# Tuning a nanobody against a mycobacterial cupin

The target was a cupin type-2 domain-containing protein from Mycobacterium, possibly a single domain of it.

Target sequence: MEAGMPDQELAQYGGGVAAIDVVMETPDLRVSRFTLAPHGVLPWHLHSQIVDYFVGITGNVEVETRDPVERIELAPGVEFRVRPGRPHVVRNNGAELATYLIVQGVGAYDRIPAPPTDEV

Starting nanobody, numbered sequentially along the chain: QVQLVESGGGSVQPGGSLRLSCVVSGYSISYFLFGWFRQVPGKGLEWVSGILGSDGSTYYADSVKGRFTISQDNAKNTVYLQMNSLKPEDTAMYYCAATGLYDDEELWGNYWGKGTQVTVSS

The two are predicted to dock like this:
């Protein structure tokens, strides 16, 4: 069974993500636990079809969005939803590992880079 | 383009030491958060250590605290991982990874080396 390839997926995030543990997955939905390294960043991106639904577990992870701009701290137990098409970045601004649960779905997964631009 | 090349892996007996190097080309290391990761065959990647290239602040996984030291040499544009008191459990492929610290189009993205093997066995 080819149960995900964590090393390939972690390569998408550089040194900012310390671990991804897939809790469960169907063809159109995935539940994962992400662990961000201190000062780790998941760079700006969006999804064309799916929702990112976040739940904080440990530490304080910040989710920042555009369209509209929001900044949410995912303290333990805090929930936040990012709708399809909405650019967002995920940051661990702290000096310790931080974890959150993420539900991604329902629909076909993609990850589309959405880097910041000079235009505002 | 940013490139990372690891070196310094090898075979060593338990209790031994190795120093891994991650040579960075394309940009100064001061612009990145670096991480060392390792992977044991059949298991997922494990974060080992990190360093902020901008100010040299260091971070360690509990499993390596006191044994491993991450450092940087700005003149050589290189990040190091000094691994002391090595155990068989440290056997893994070790990867250097970098994330840009600034929202700059030239630095946007995440970068990985191809890895260097460390083997600790009797």
């Amino acid at each position: 069974m080819e149960a995900g390839m964590p090393d390939q997926e972690l390569a998408q995030y550089g040194g900012g993500v310390a671990a991804i543990d897939v809790v469960m997955e169907t063809p159109d939905l995935r539940v994962s636990r992400f662990t961000l390294a201190p000062h780790g960043v998941l760079p700006w991106h969006l999804h064309s079809q799916i929702v990112d639904y976040f739940v904080g577990i440990t530490g304080n992870v910040e989710v920042e969005t555009r369209d509209p701009v929001e900044r949410i701290e995912l303290a333990p137990g805090v929930e936040f939803r990012v709708r399809p098409g909405r650019p967002h970045v995920v940051r661990n601004n702290g000096a310790e590992l931080a974890t959150y649960l993420i539900v991604q779905g329902v629909g076909a997964y993609d990850r589309i880079p959405a880097p910041p631009t000079d235009e505002v | 383009q940013v490139q990372l090349v690891e070196s310094g892996g090898g075979s060593v007996q338990p209790g031994g030491s190795l120093r891994l190097s991650c040579v960075v080309s394309g940009y100064s290391i001061s612009y990145f958060l670096f991480g060392w990761f390792r992977q044991v065959p059949g298991k997922g990647l494990e974060w080992v250590s990190g360093i902020l290239g901008s100010d040299g602040s260091t971070y360690y996984a509990d499993s390596v605290k006191g044994r491993f030291t991450i450092s940087q040499d700005n003149a050589k544009n290189t990040v190091y991982l000094q691994m002391n008191s090595l155990k068989p459990e440290d056997t893994a492929m070790y990867y250097c990874a970098a994330t840009g610290l600034y929202d700059d189009e030239e630095l946007w993205g995440n970068y990985w080396g191809k890895g260097t093997q460390v083997t600790v066995s009797s």

All structures and binding outcomes here are computed predictions, with no measured affinities behind them.

## Variant 1: W108F, N110Q, Y111S

With W108F, N110Q and Y111S in the nanobody's CDR3 loop, predicted affinity was lower, and the starting design remained the reference. Trp108 had rested against the target's Pro43, Pro113 and Pro115, while Asn110 hydrogen-bonded to the backbone of target Gln12. Tyr111 only grazed the interface. A smaller ring and a longer amide may have disturbed these contacts, but the variant had no reliable pose to confirm it.

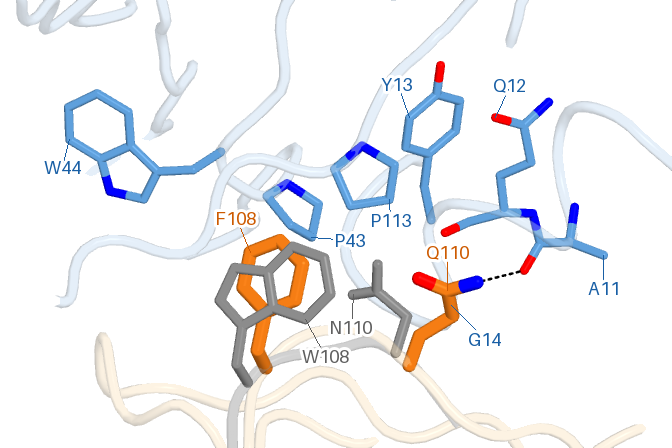
N110Q and W108F near target Gln12, Pro43 and Pro113, with old side chains in gray, new ones in orange and target residues in blue. Throughout, dashed lines are the polar contacts of just the one model drawn; the discussion ignores those that don't recur across predictions.

## Variant 2: A97Y, T99V, D103G

The CDR3 substitutions A97Y, T99V and D103G were computed to be unfavorable. Ala97 had sat against target Gly14, Thr99 had brushed the same glycine-rich loop, and Asp103 had touched target Pro116. No dependable pose emerged, though a tyrosine could plausibly crowd a spot where a methyl group already met the target.

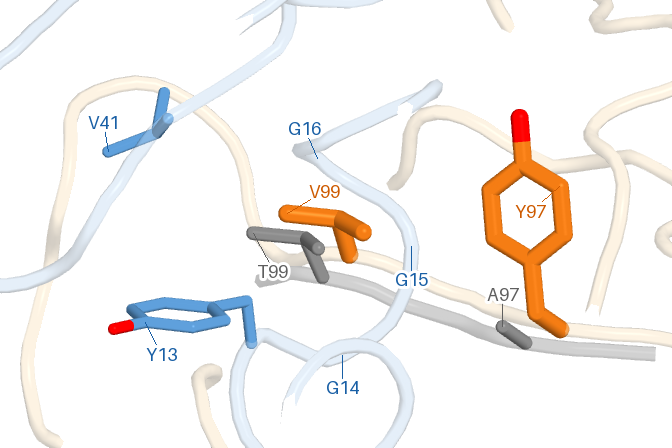
T99V and A97Y beside target Tyr13, Gly14, Gly15 and Gly16.

## Variant 3: D104E

D104E raised predicted affinity and became the reference. Glutamate keeps aspartate's negative charge and extends its reach by one methylene. Neither side chain made a lasting contact from this CDR3 position, so the contacts did not explain the gain.

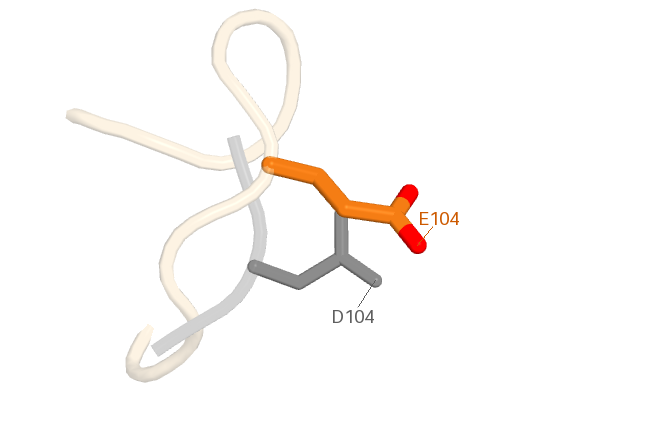
D104E, with no target residue close enough to be drawn.

## Variant 4: Y59F, E105W, W108P

The calculation favored Y59F in CDR2 together with E105W and W108P in CDR3, and all three were carried forward. Phe59 gave up tyrosine's hydrogen bond to target His39 but still lay against Pro38, His39 and Ala95.

In CDR3, the tryptophan effectively changed places. Trp108 had covered the target's Pro113 to Pro116 stretch, along with Pro43 and Trp44. Pro108 made no persistent contact, while Trp105 took over the Pro113 to Pro116 stretch, which Glu105 had not engaged. A broad indole ring suits such a proline-rich surface. The pose also shifted, with framework Phe37 gaining target Ala18 and framework Tyr95 leaving target Pro6, so no single substitution could take the credit.

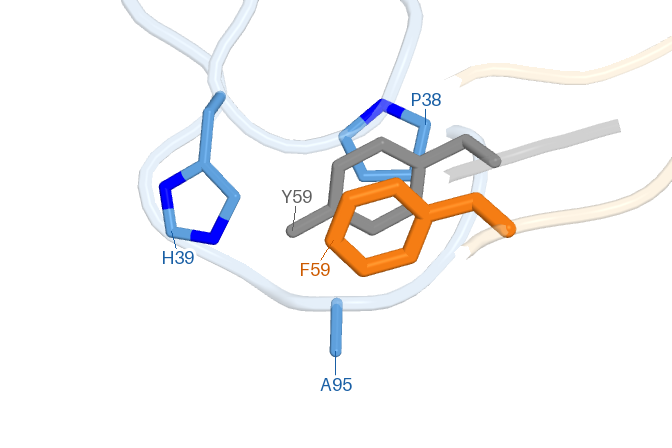
Y59F beside target Pro38, His39 and Ala95.

## Variant 5: G109D

Predicted affinity fell with G109D, which was dropped. Neither residue held a contact with the target from this CDR3 position. Elsewhere, the nanobody's Leu107 gained target Pro113, while its Phe37 lost target Ala18. Glycine permits backbone angles that aspartate tolerates less well, so the cost may have come through the loop's shape.

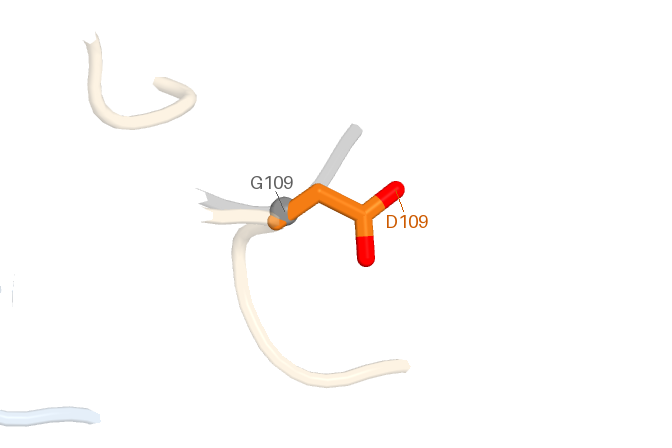
G109D, with no target residue near enough to appear.

## Variant 6: L33N, A98P, E104H

L33N in CDR1, with A98P and E104H in CDR3, was strongly disfavored by the calculation. Leu33 had lightly touched the target around Gly15 and His39, Ala98 had skimmed Gly14 and Gly15, and Glu104 had no stable partner. Proline removes a backbone NH and might have distorted the base of CDR3, but without a trustworthy pose the cause stayed open.

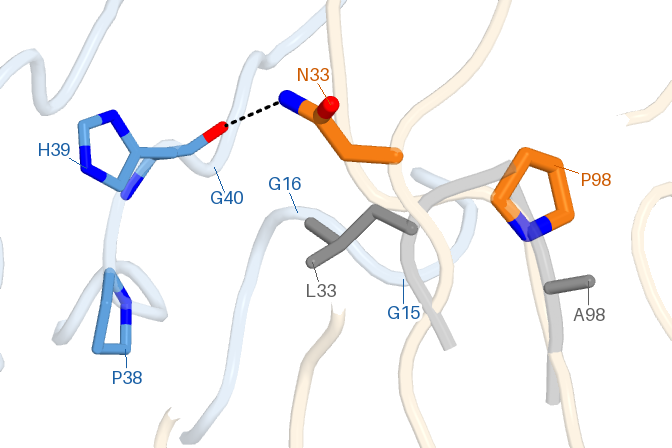
L33N and A98P near target Gly15, Gly16, Pro38 and His39.

## Variant 7: L33M, F59M, T99R

Predicted affinity was much lower for L33M, F59M and T99R, and the complex could not be modelled with confidence. Methionine kept positions 33 and 59 hydrophobic but removed the flat ring facing target Pro38 and His39. Thr99 had nestled against target Gly15, where a long, charged arginine may have been hard to accommodate.

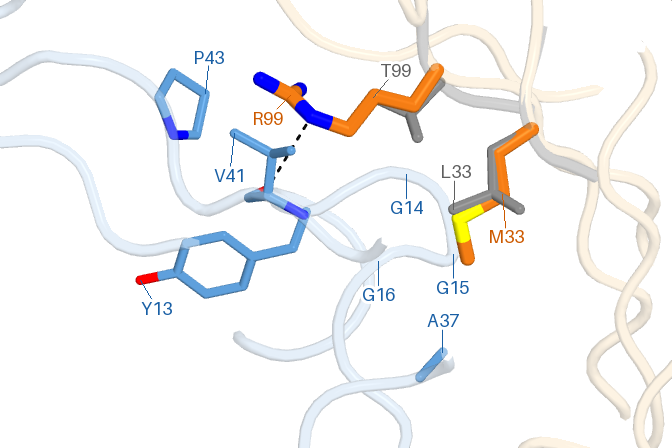
L33M and T99R with target Tyr13 to Gly16, Ala37, Val41 and Pro43.

## Variant 8: F59I, A98T, N110L

Combining F59I, A98T and N110L was computed to be highly unfavorable. Isoleucine replaced the ring at 59, threonine added bulk near target Gly14 and Gly15, and leucine could not reproduce Asn110's side-chain bonding near target Gln12. Any of these could have mattered, and the pose was too uncertain to tell them apart.

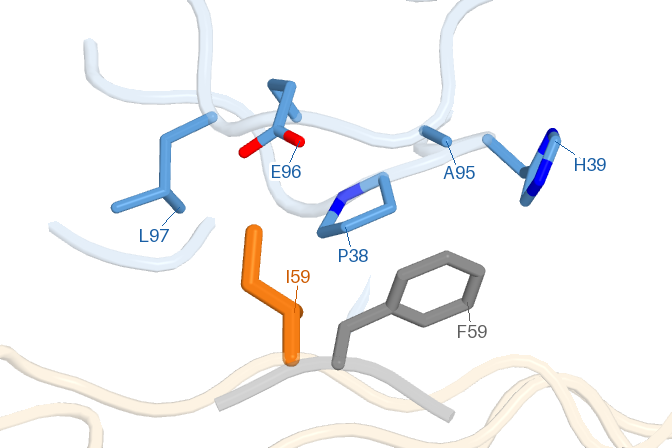
F59I near target Pro38, His39, Ala95 and Leu97.

## Variant 9: E104F

E104F gave lower predicted affinity, so glutamate stayed. Glu104 had shown no steady contact, and Phe104 only just reached target Pro116. That glancing touch probably did too little to offset the lost charge or a largely exposed hydrophobic ring.

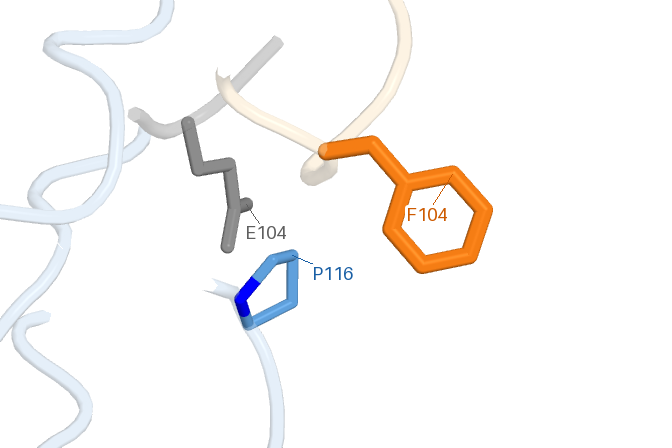
E104F near target Pro116, with the old binder laid onto the new pose.

## Variant 10: L33D, L52S, W105Y

The calculation heavily disfavored L33D, L52S and W105Y, and gave no reliable pose. Leu52 in CDR2 had leaned on target His39, with Leu33 close by, and both became smaller and polar. Tyrosine also offered less ring surface than Trp105 had laid over target Pro113 to Pro116. Nonpolar contact may therefore have suffered at two patches at once.

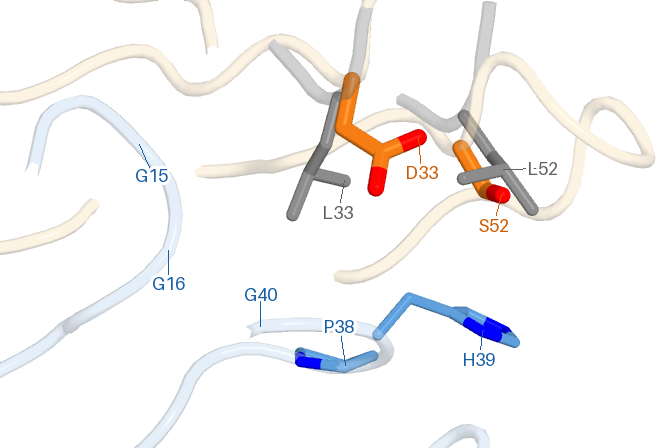
L33D and L52S near target Pro38, His39 and Gly40, with the variant laid onto the earlier design's pose.

## Variant 11: F59L

On its own, F59L sharply lowered predicted affinity. Phe59 had spanned target Pro38, His39 and Ala95, whereas the leucine variant could not be placed with confidence. Since leucine is also hydrophobic, the result suggested that this patch needed the size or flatness of an aromatic ring.

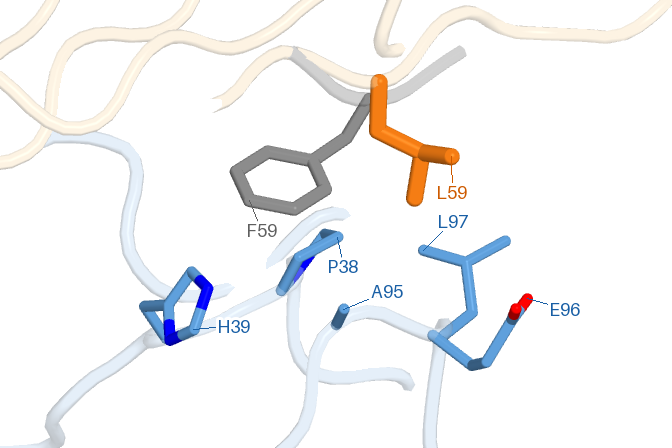
F59L beside target Pro38, His39, Ala95 and Leu97.

## Variant 12: F59A

F59A was computed to be very unfavorable. Ala59 still touched target Pro38 but no longer reached His39 or Ala95, and the nanobody's Phe37 lost target Leu10 and Ala18. The ring thus appeared both to fill its own patch and to help seat the framework, consistent with the leucine, isoleucine and methionine variants.

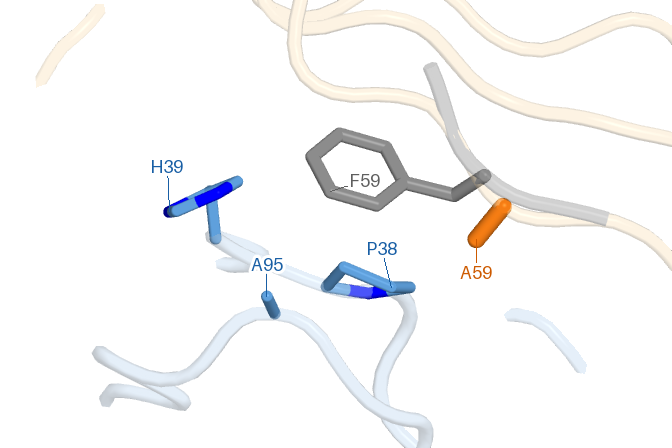
F59A with target Pro38, His39 and Ala95.

## Variant 13: G35S, A98N, N110Y

With G35S in CDR1 and A98N and N110Y in CDR3, predicted affinity dropped steeply. Gly35 and Ala98 had both just touched target Gly15, and Asn110 had hydrogen-bonded to the backbone of target Gln12. Every replacement was larger, so crowding along this stretch was plausible, although no credible pose was available to check.

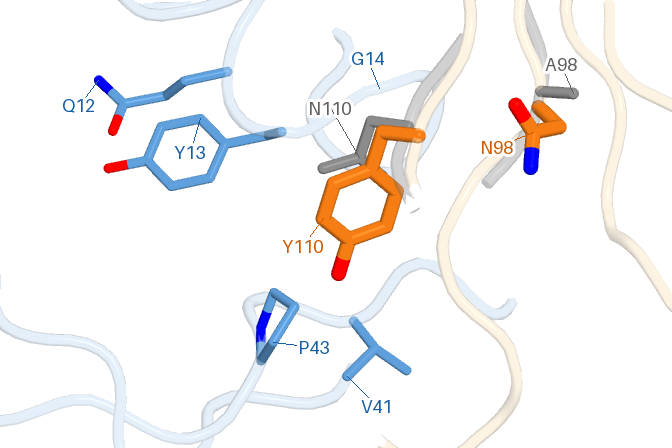
N110Y and A98N near target Gln12, Tyr13 and Gly14.

## Variant 14: L33T, L52H, W105F

L33T, L52H and W105F were strongly disfavored by the calculation, and the reference stood. Both leucines near target His39 became more polar, and the ring that had covered target Pro113 to Pro116 shrank. The pattern echoed variant 10, but the pose was unresolved and the effects could not be separated.

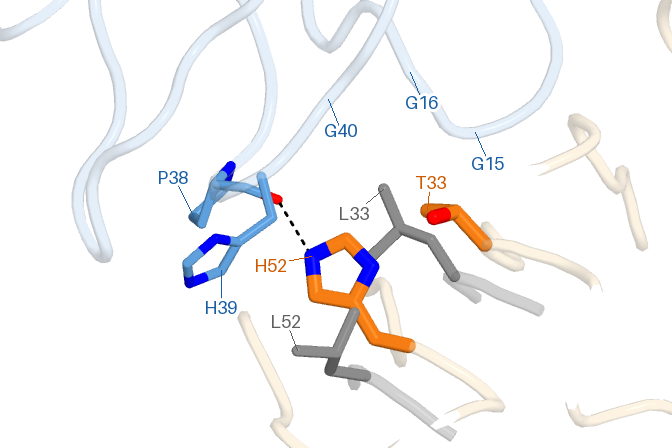
L33T and L52H near target Pro38, His39 and Gly40.

## Variant 15: T58G, G100Y, E106R

Predicted affinity was much higher with T58G in CDR2 and G100Y and E106R in CDR3, making this the new reference. None of the original residues had a steady contact, and of the replacements only Arg106 even brushed the target, at Pro43.

The notable changes lay elsewhere. The nanobody's Thr99 now hydrogen-bonded to the backbone of target Tyr13, Gly15 and Gly16, while its Asn110 let go of target Gln12, Tyr13 and Gly14. A glycine-rich loop leaves its backbone accessible, which suits a short side chain bearing a hydroxyl. The substitutions may have reshaped CDR3 to allow this, though which of them mattered was unknown.

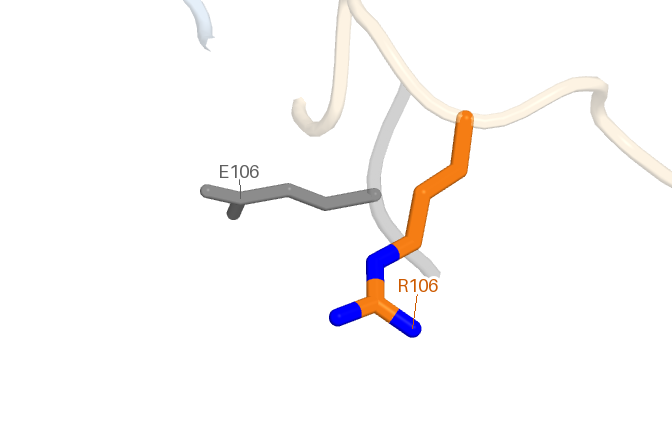
E106R, with the old binder laid onto the new pose and no target residue close enough to be drawn.

## Variant 16: A97V, T99G, N110D

A97V, T99G and N110D together were computed to be highly unfavorable. Val97 touched target Gly15 as well as Gly14, and position 110 stayed out of contact. Gly99 traded threonine's hydrogen bonds for a backbone link to target Gly14.

The nanobody's Leu33 also lost target His39, and its Glu104 lost both a salt bridge to target Arg91 and a backbone hydrogen bond to target Trp44. Asp103 of CDR3 paired with Arg91 instead, but came near the like-charged target Glu64. Removing the hydroxyl at 99 may have unsettled the loop, although that substitution was not tested alone.

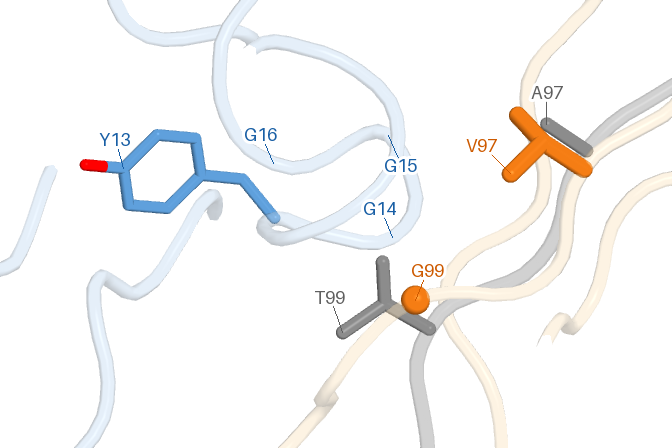
T99G and A97V against target Tyr13 to Gly16.

## Variant 17: L33S, L52I, L107W

Predicted affinity was far lower with L33S, L52I and L107W, which were not kept. Leu33 and Leu52 had both met target His39, and Leu107 in CDR3 had fitted among target Gln12, Tyr13, Pro43 and Arg111. Tryptophan may have overfilled that site while the other substitutions loosened the hold on His39, but no convincing pose was obtained.

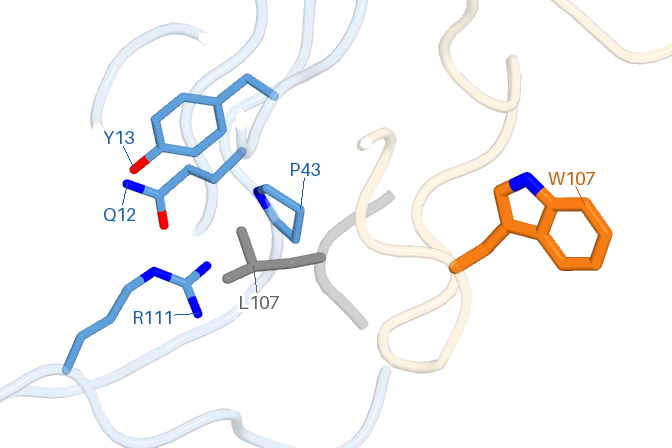
L107W among target Gln12, Tyr13, Pro43 and Arg111, with the variant laid onto the earlier design's pose.

## What this target wants from a binder

The best design was variant 15, carrying T58G, Y59F, G100Y, D104E, E105W, E106R and W108P. Its predicted affinity was much higher than that of the starting nanobody, and its interface was modelled with confidence.

Final sequence: QVQLVESGGGSVQPGGSLRLSCVVSGYSISYFLFGWFRQVPGKGLEWVSGILGSDGSGFYADSVKGRFTISQDNAKNTVYLQMNSLKPEDTAMYYCAATYLYDEWRLPGNYWGKGTQVTVSS

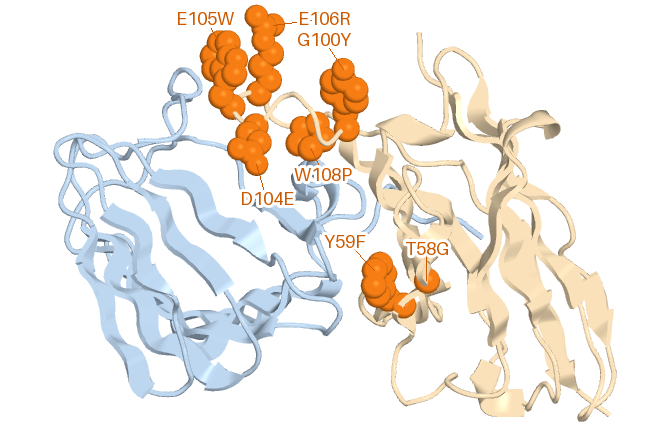
The whole final complex, with the target in pale blue, the binder in pale orange and the side chains that differ from the start as orange spheres.

The predictions most clearly favored an aromatic ring at binder position 59, against target Pro38, His39 and Ala95. At 104 they preferred glutamate to aspartate or phenylalanine, and in the final model it paired with target Arg91.

Evidence from combined substitutions was less direct. It favored tryptophan at 105 over the target's Pro113 to Pro116, leucines at 33 and 52 beside target His39, and leucine at 107 near target Tyr13 and Pro43. Along the target's glycine-rich loop, it favored small residues at 35, 97 and 98, with threonine at 99 to bond to the backbone.

The nanobody's framework also carried the modelled interface, although these positions were never varied. Phe37, Leu45 and Trp47 met nonpolar target residues including Pro6, Leu10, Ala18 and Leu97, while Trp112 hydrogen-bonded to the backbone of target Ala11.

Overall, the predictions argued against removing the ring at 59, adding bulk along the glycine-rich loop, making the leucines near His39 polar, or replacing Gly109 with aspartate. They favored keeping Gly58, Tyr100 and Arg106 as a set, even though these residues had little direct contact with the target.